The target is an Imm6 family immunity protein from Bacillales.

Target sequence: MDQFNNLSVDAKVVYLLSLSESIIPNISQSAGYKIAVESLEEAWKWVKFKNIEAHNLYLYLENMDEQDIMTYTQLEDDCDKEKVWICIGNALAYIIREAYHYEKKAIFLKKLRVLMMRQLKVL

Starting binder: MKSLSELQLEFVKNVFEVRIWELIDEGADEETIKTFIKRFLRRPKRWNSPDLDEFIKELKKFL

Nothing here was measured at the bench: every structure and every effect on binding is a computational prediction.

## Step 1: Q8R

Given Q8R, the variant is expected to surpass the starting design in binding the target, and it becomes the current lead. Position 8, in the binder's first helix, faces the target's E82. Glutamine offers that carboxylate a neutral hydrogen bond, whereas arginine forms a salt bridge. The added charge attraction probably accounts for the gain.

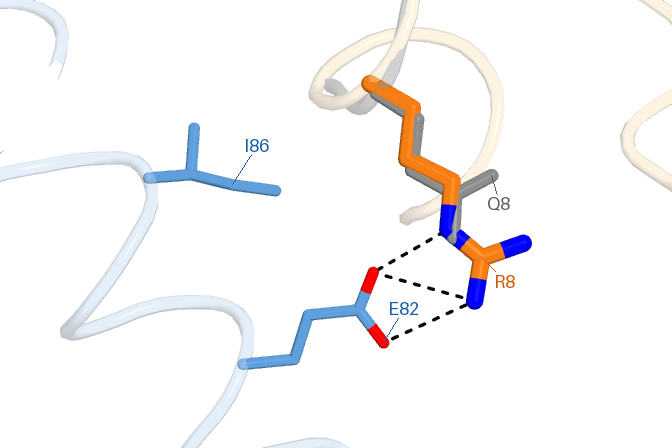
Q8R beside target E82 and I86, with the old side chain gray, the new one orange and target residues blue. Only one of the repeated predictions is pictured each time, with dashes for its possible hydrogen bonds; a bond that most other predictions lack is treated as absent in the text.

## Step 2: V18A

The V18A variant is predicted to bind about as well as the current lead, which stays in place. In the first helix, V18 rests against target A93, I96, R97 and Y100. Of these, the smaller alanine keeps only A93, though it also touches Y58. Meanwhile, binder E17 gains a salt bridge to target R97, which may offset the lost packing.

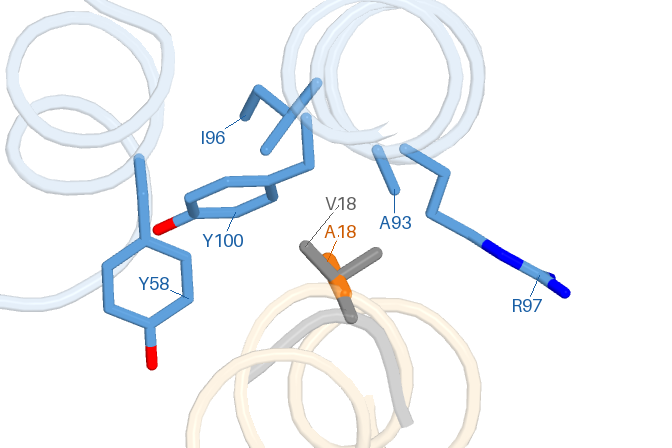
V18A among target Y58, A93, I96, R97 and Y100.

## Step 3: F11I/R42Y/R43N

Judged against the current lead, the F11I/R42Y/R43N variant's predicted hold is far looser. No reliable bound arrangement emerges, so we can only examine what is removed. The F11 ring lies against target M70, T73, I86, G89 and N90. In the second helix, R42 pairs with target E66, while R43 forms salt bridges to E62 and D68 and hydrogen bonds to T71 and the N63 backbone. Losing both positive charges beside this acidic loop is plausibly costly, but the substitutions cannot be judged separately.

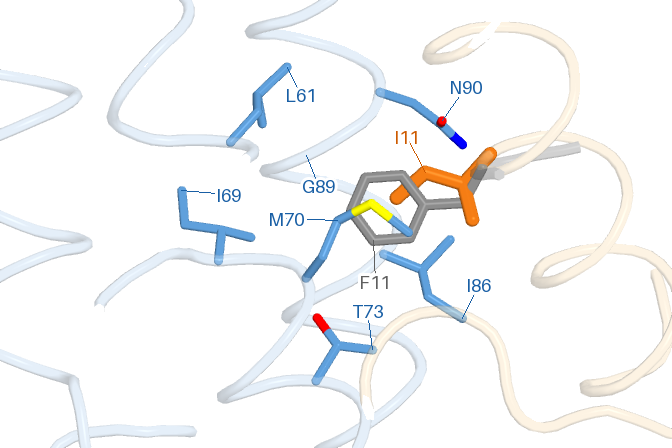
F11I, overlaid on the earlier design's pose, near target M70, T73, I86, G89 and N90.

## Step 4: R8A/R19L/R43G

Versus the current lead, R8A/R19L/R43G is predicted to be much the weaker binder. Again, its placement on the target is uncertain. Alanine cannot replace R8's salt bridge to target E82, and leucine replaces an arginine that leans on target Y58. Glycine removes the entire R43 side chain and tends to destabilize helices. Any of these could contribute.

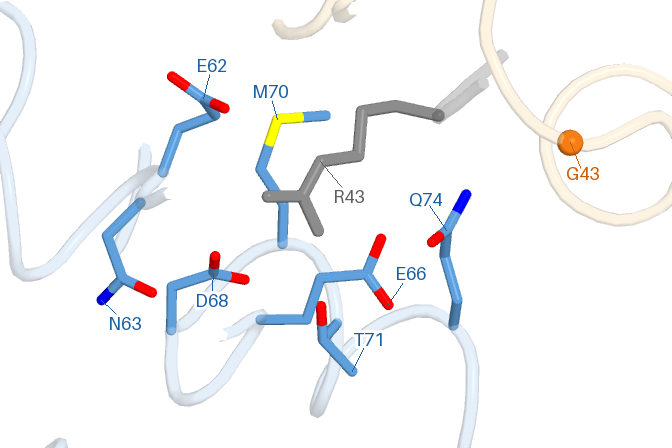
R43G, overlaid on the earlier design's pose, near target E62, N63, D68 and T71.

## Step 5: R46K

With R46K, the variant is expected to fall short of the current lead. In the second helix, R46 forms a salt bridge with target E66. Lysine instead settles against target Q74 and L75, and binder R43 loses its backbone hydrogen bond to Q74. The charge is unchanged, so arginine's reach and broad guanidinium group seem to matter.

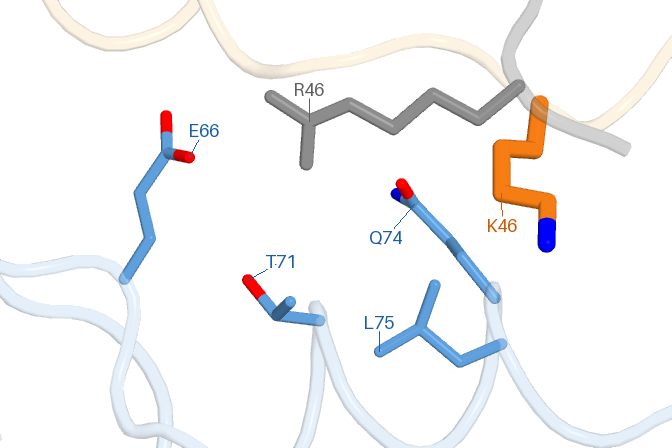
R46K with target E66, Q74 and L75.

## Step 6: F11I/F40Y/R42K

The F11I/F40Y/R42K variant binds worse in the prediction. Isoleucine at 11 keeps target I86, G89 and N90 but misses M70 and T73. Tyrosine at 40, in the second helix, still touches target E62 but loses M70, and K42 drops the salt bridge to E66. Binder R43 also comes off M70. Stripping the packing around this methionine is a plausible cause, although no single substitution can be blamed.

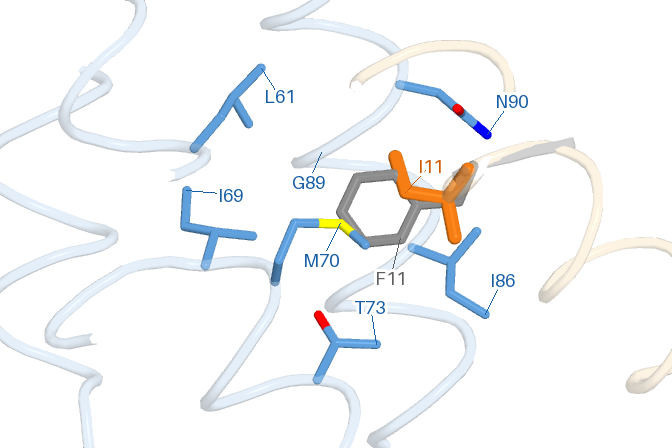
F11I near target M70, T73, I86, G89 and N90.

## Step 7: M1F/E22L/R43E

Compared with the current lead, M1F/E22L/R43E has a far looser modelled grip. Neither residue at the binder's position 1 makes lasting contact. In the first helix, L22 keeps glutamate's packing on target Y100 but cannot pair with K104. E43 gives up the arginine's whole polar network and puts a negative charge near target E66. That reversal is the likeliest culprit, though it is not tested alone.

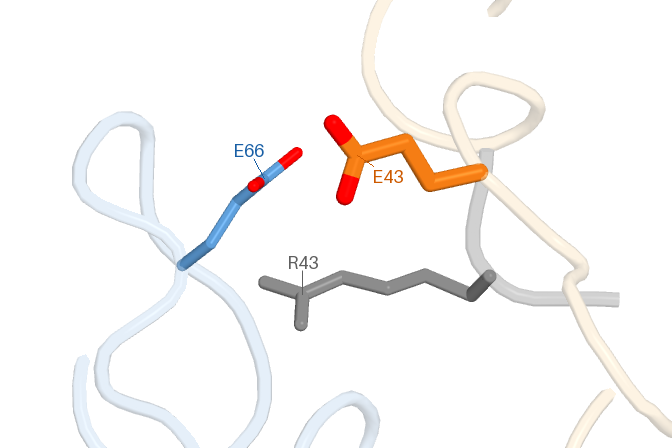
R43E near target E66, with the old binder overlaid on the new pose.

## Step 8: F11V/N14Q/R19L

Next to the current lead, F11V/N14Q/R19L is probably a much weaker binder. The prediction finds no convincing way to dock it, so its contacts are unknown. Valine is much smaller than the F11 ring, glutamine lengthens a side chain that hydrogen-bonds to target N90, and leucine alters the partner of target Y58. Together they may spoil the fit of the first helix.

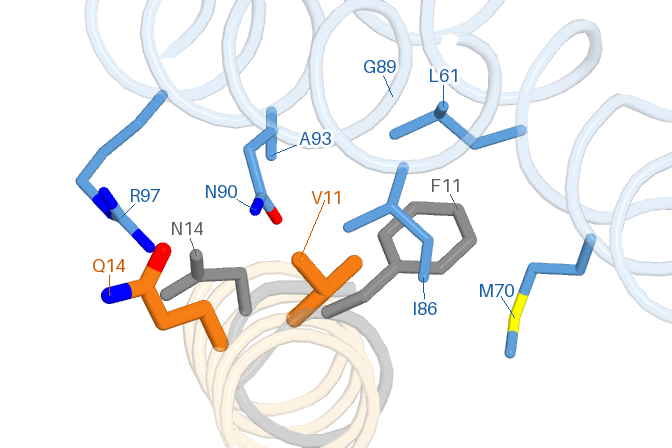
F11V and N14Q, overlaid on the earlier design's pose, near target M70, I86, N90 and A93.

## Step 9: R19K/F40E/R42K

Given R19K/F40E/R42K, predicted binding falls far below that of the current lead. K19 still leans on target Y58, but E40 and K42 find no stable partners. The binder shifts, and its V15 leaves target Y58 and L61. F40 had touched target M70 and E62, and a carboxylate should suit neither a nonpolar neighbor nor an acidic one, which may explain part of the loss.

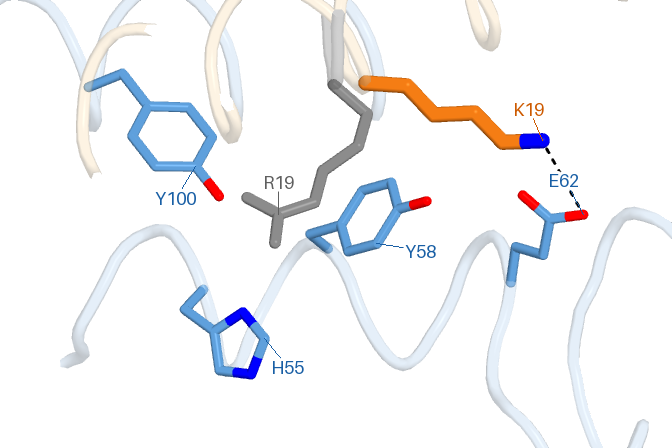
R19K with target H55, Y58, E62 and Y100.

## Step 10: R8Y

The R8Y variant is predicted to bind far worse than the current lead. Tyrosine abandons target E82, packing instead on T73 and Q74 and hydrogen-bonding to Q74. Binder R43 also loses its hydrogen bonds to target N63 and Q74. The ring apparently both forfeits a salt bridge and disturbs its neighbors, and the new contacts do not compensate.

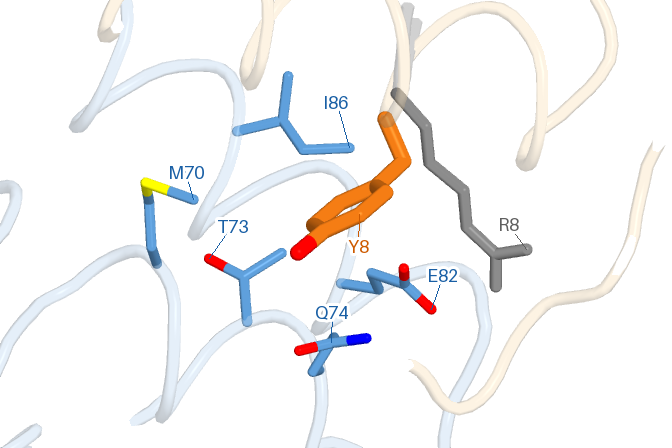
R8Y among target M70, T73, Q74, E82 and I86.

## Step 11: R8K

Judged against the current lead, R8K's computed hold is looser. Lysine preserves the salt bridge to target E82, so the local contacts do not readily explain this. Binder R43 does lose its backbone hydrogen bond to target Q74, and arginine may simply offer better geometry. Positive charge alone does not appear sufficient at position 8.

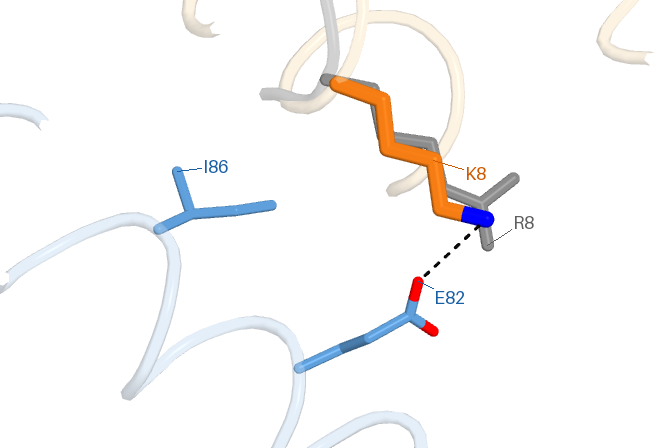
R8K beside target E82 and I86.

## Step 12: V12F

Versus the current lead, V12F is predicted to be the weaker binder. Both valine and phenylalanine at this first-helix position touch target M70, so the larger side chain gains no new partner. Elsewhere, binder R46 loses its salt bridge to target E66. Crowding may nudge the second helix, though the contacts do not establish that.

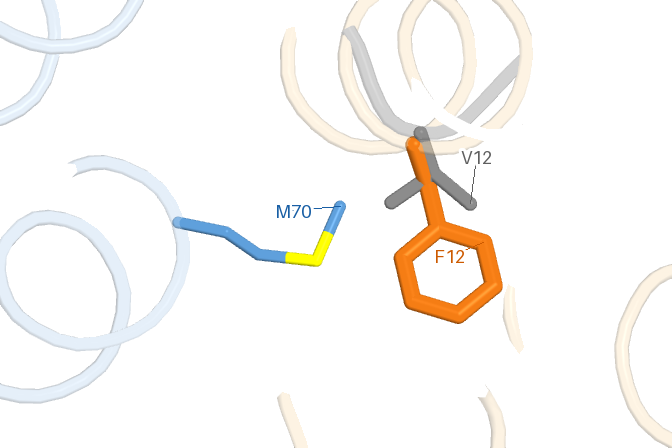
V12F against target M70.

## Step 13: V18I/R39Y/P44A

With V18I/R39Y/P44A, the variant is expected to outdo the current lead, and it takes over that role. I18 keeps valine's contacts with target A93, I96, R97 and Y100 and extends to Y58, as suits a slightly larger hydrophobic side chain. In the second helix, Y39 trades a salt bridge with target E62 for a hydrogen bond and packing, keeps M64, and hydrogen-bonds to the N63 backbone. A44, like proline, only grazes the target, but alanine generally favors helices. All three are carried forward, and their individual contributions remain unresolved.

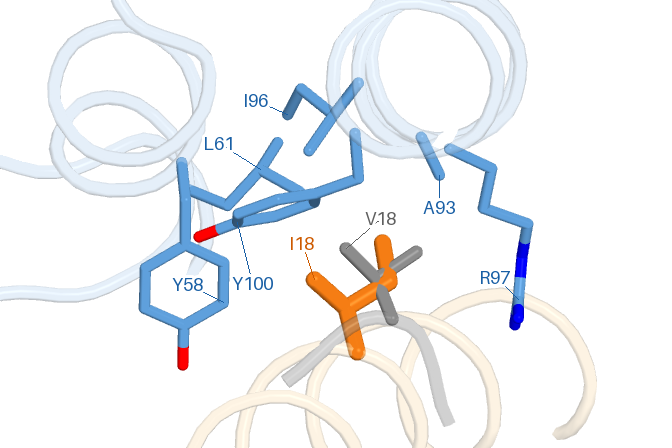
V18I among target Y58, A93, I96, R97 and Y100.

## Step 14: L4G/R19P/F36Y

The L4G/R19P/F36Y variant is predicted to bind worse than the new lead. Early in the first helix, L4 covers target C79, E82 and K83, whereas glycine merely brushes K83. P19 still touches target Y58, but binder V15 loses its packing on Y58 and L61. Position 36 stays peripheral with either ring. Lost packing and the helix-disrupting tendencies of glycine and proline are both reasonable explanations.

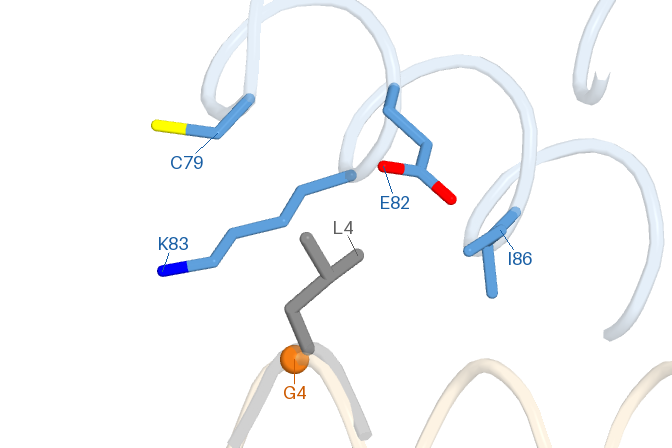
L4G near target C79, E82, K83 and I86.

## Step 15: R19K

Compared with the current lead, R19K's predicted hold is neither firmer nor looser, so arginine stays. Both side chains lie against target Y58, probably through their long aliphatic stems. This tolerance suggests that step 9 suffered mainly from F40E, R42K or both, although the lead has changed since then.

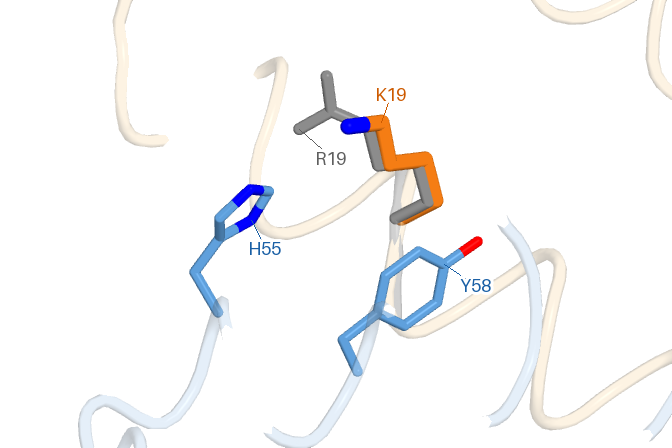
R19K beside target H55 and Y58.

## Step 16: R19E/F40T/A44G

Versus the current lead, R19E/F40T/A44G is probably a far weaker binder. E19 maintains contact with target Y58 despite its reversed charge. T40 no longer reaches target M70, and G44 loses alanine's faint contact while making the helix more flexible. Losing the ring at 40 echoes step 9, but again other substitutions accompany it.

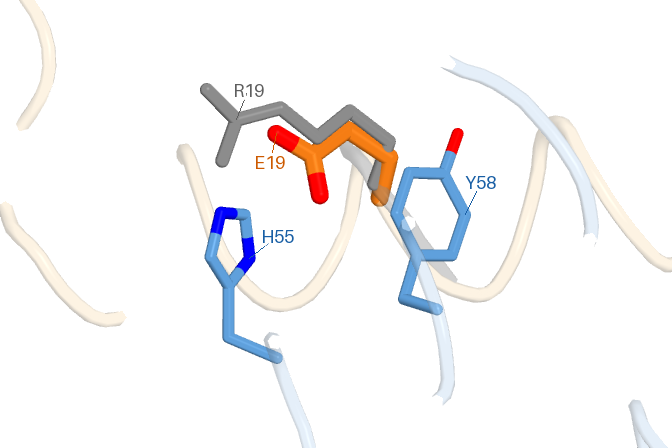
R19E beside target H55 and Y58.

## Step 17: L4H/E17A/E22L

Given L4H/E17A/E22L, the variant is expected to bind less well than the current lead. Histidine preserves leucine's contacts and adds a hydrogen bond to target E82. However, A17 loses the salt bridge to target R97, and L22 packs on Y100 without glutamate's hydrogen bonds to H55 and Y100. These polar losses plausibly outweigh anything histidine adds.

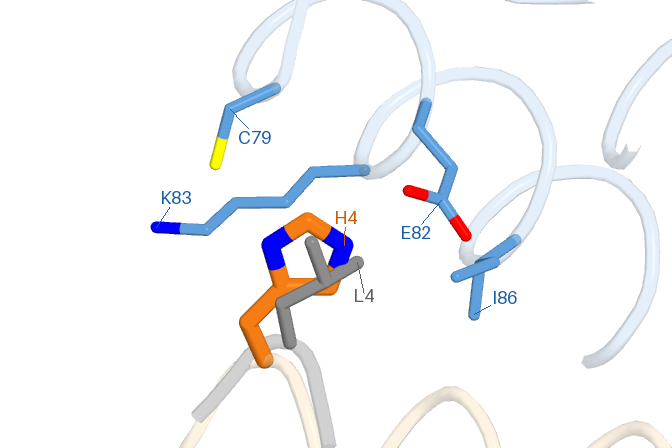
L4H with target C79, E82, K83 and I86.

## The final design

The best design is the lead from step 13, carrying Q8R/V18I/R39Y/P44A. It is predicted to bind far better than the starting design, with a confidently modelled interface.

Final binder: MKSLSELRLEFVKNVFEIRIWELIDEGADEETIKTFIKYFLRRAKRWNSPDLDEFIKELKKFL

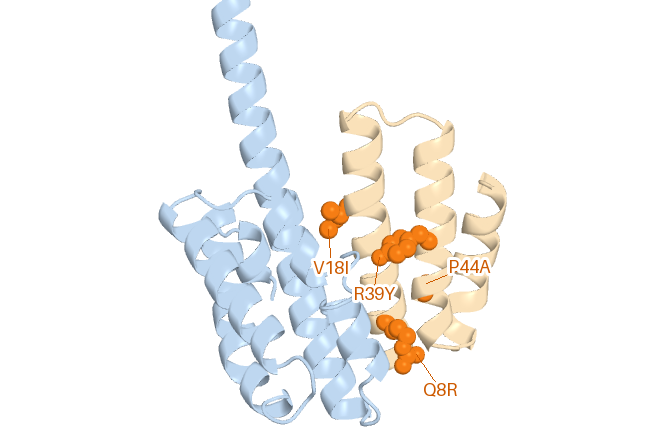
The final complex, with the target pale blue, the binder pale orange and side chains that differ from the start as orange spheres.

## What this target wants

The predictions favor a first helix with a nonpolar core: L4 on target C79, E82 and K83, F11 by M70, G89 and N90, V15 on Y58 and L61, and I18 between Y58 and Y100. Polar residues flank it, with R8 on target E82, N14 on N90 and R97, E17 on R97, E22 on H55 and Y100, and D25 on K104. Arginine is the best option tried at 8, while position 19 accepts lysine.

On the second helix, they favor R43 and R46 facing the target's acidic E62, E66 and D68, Y39 against the same loop, and F40 and W47 on M70.

They disfavor lysine at 8 or 46, tyrosine at 8 and phenylalanine at 12. Evidence from combined substitutions also argues against replacing R43, shrinking F11 or F40, removing the acids at 17 and 22, and putting glycine or proline into the helices.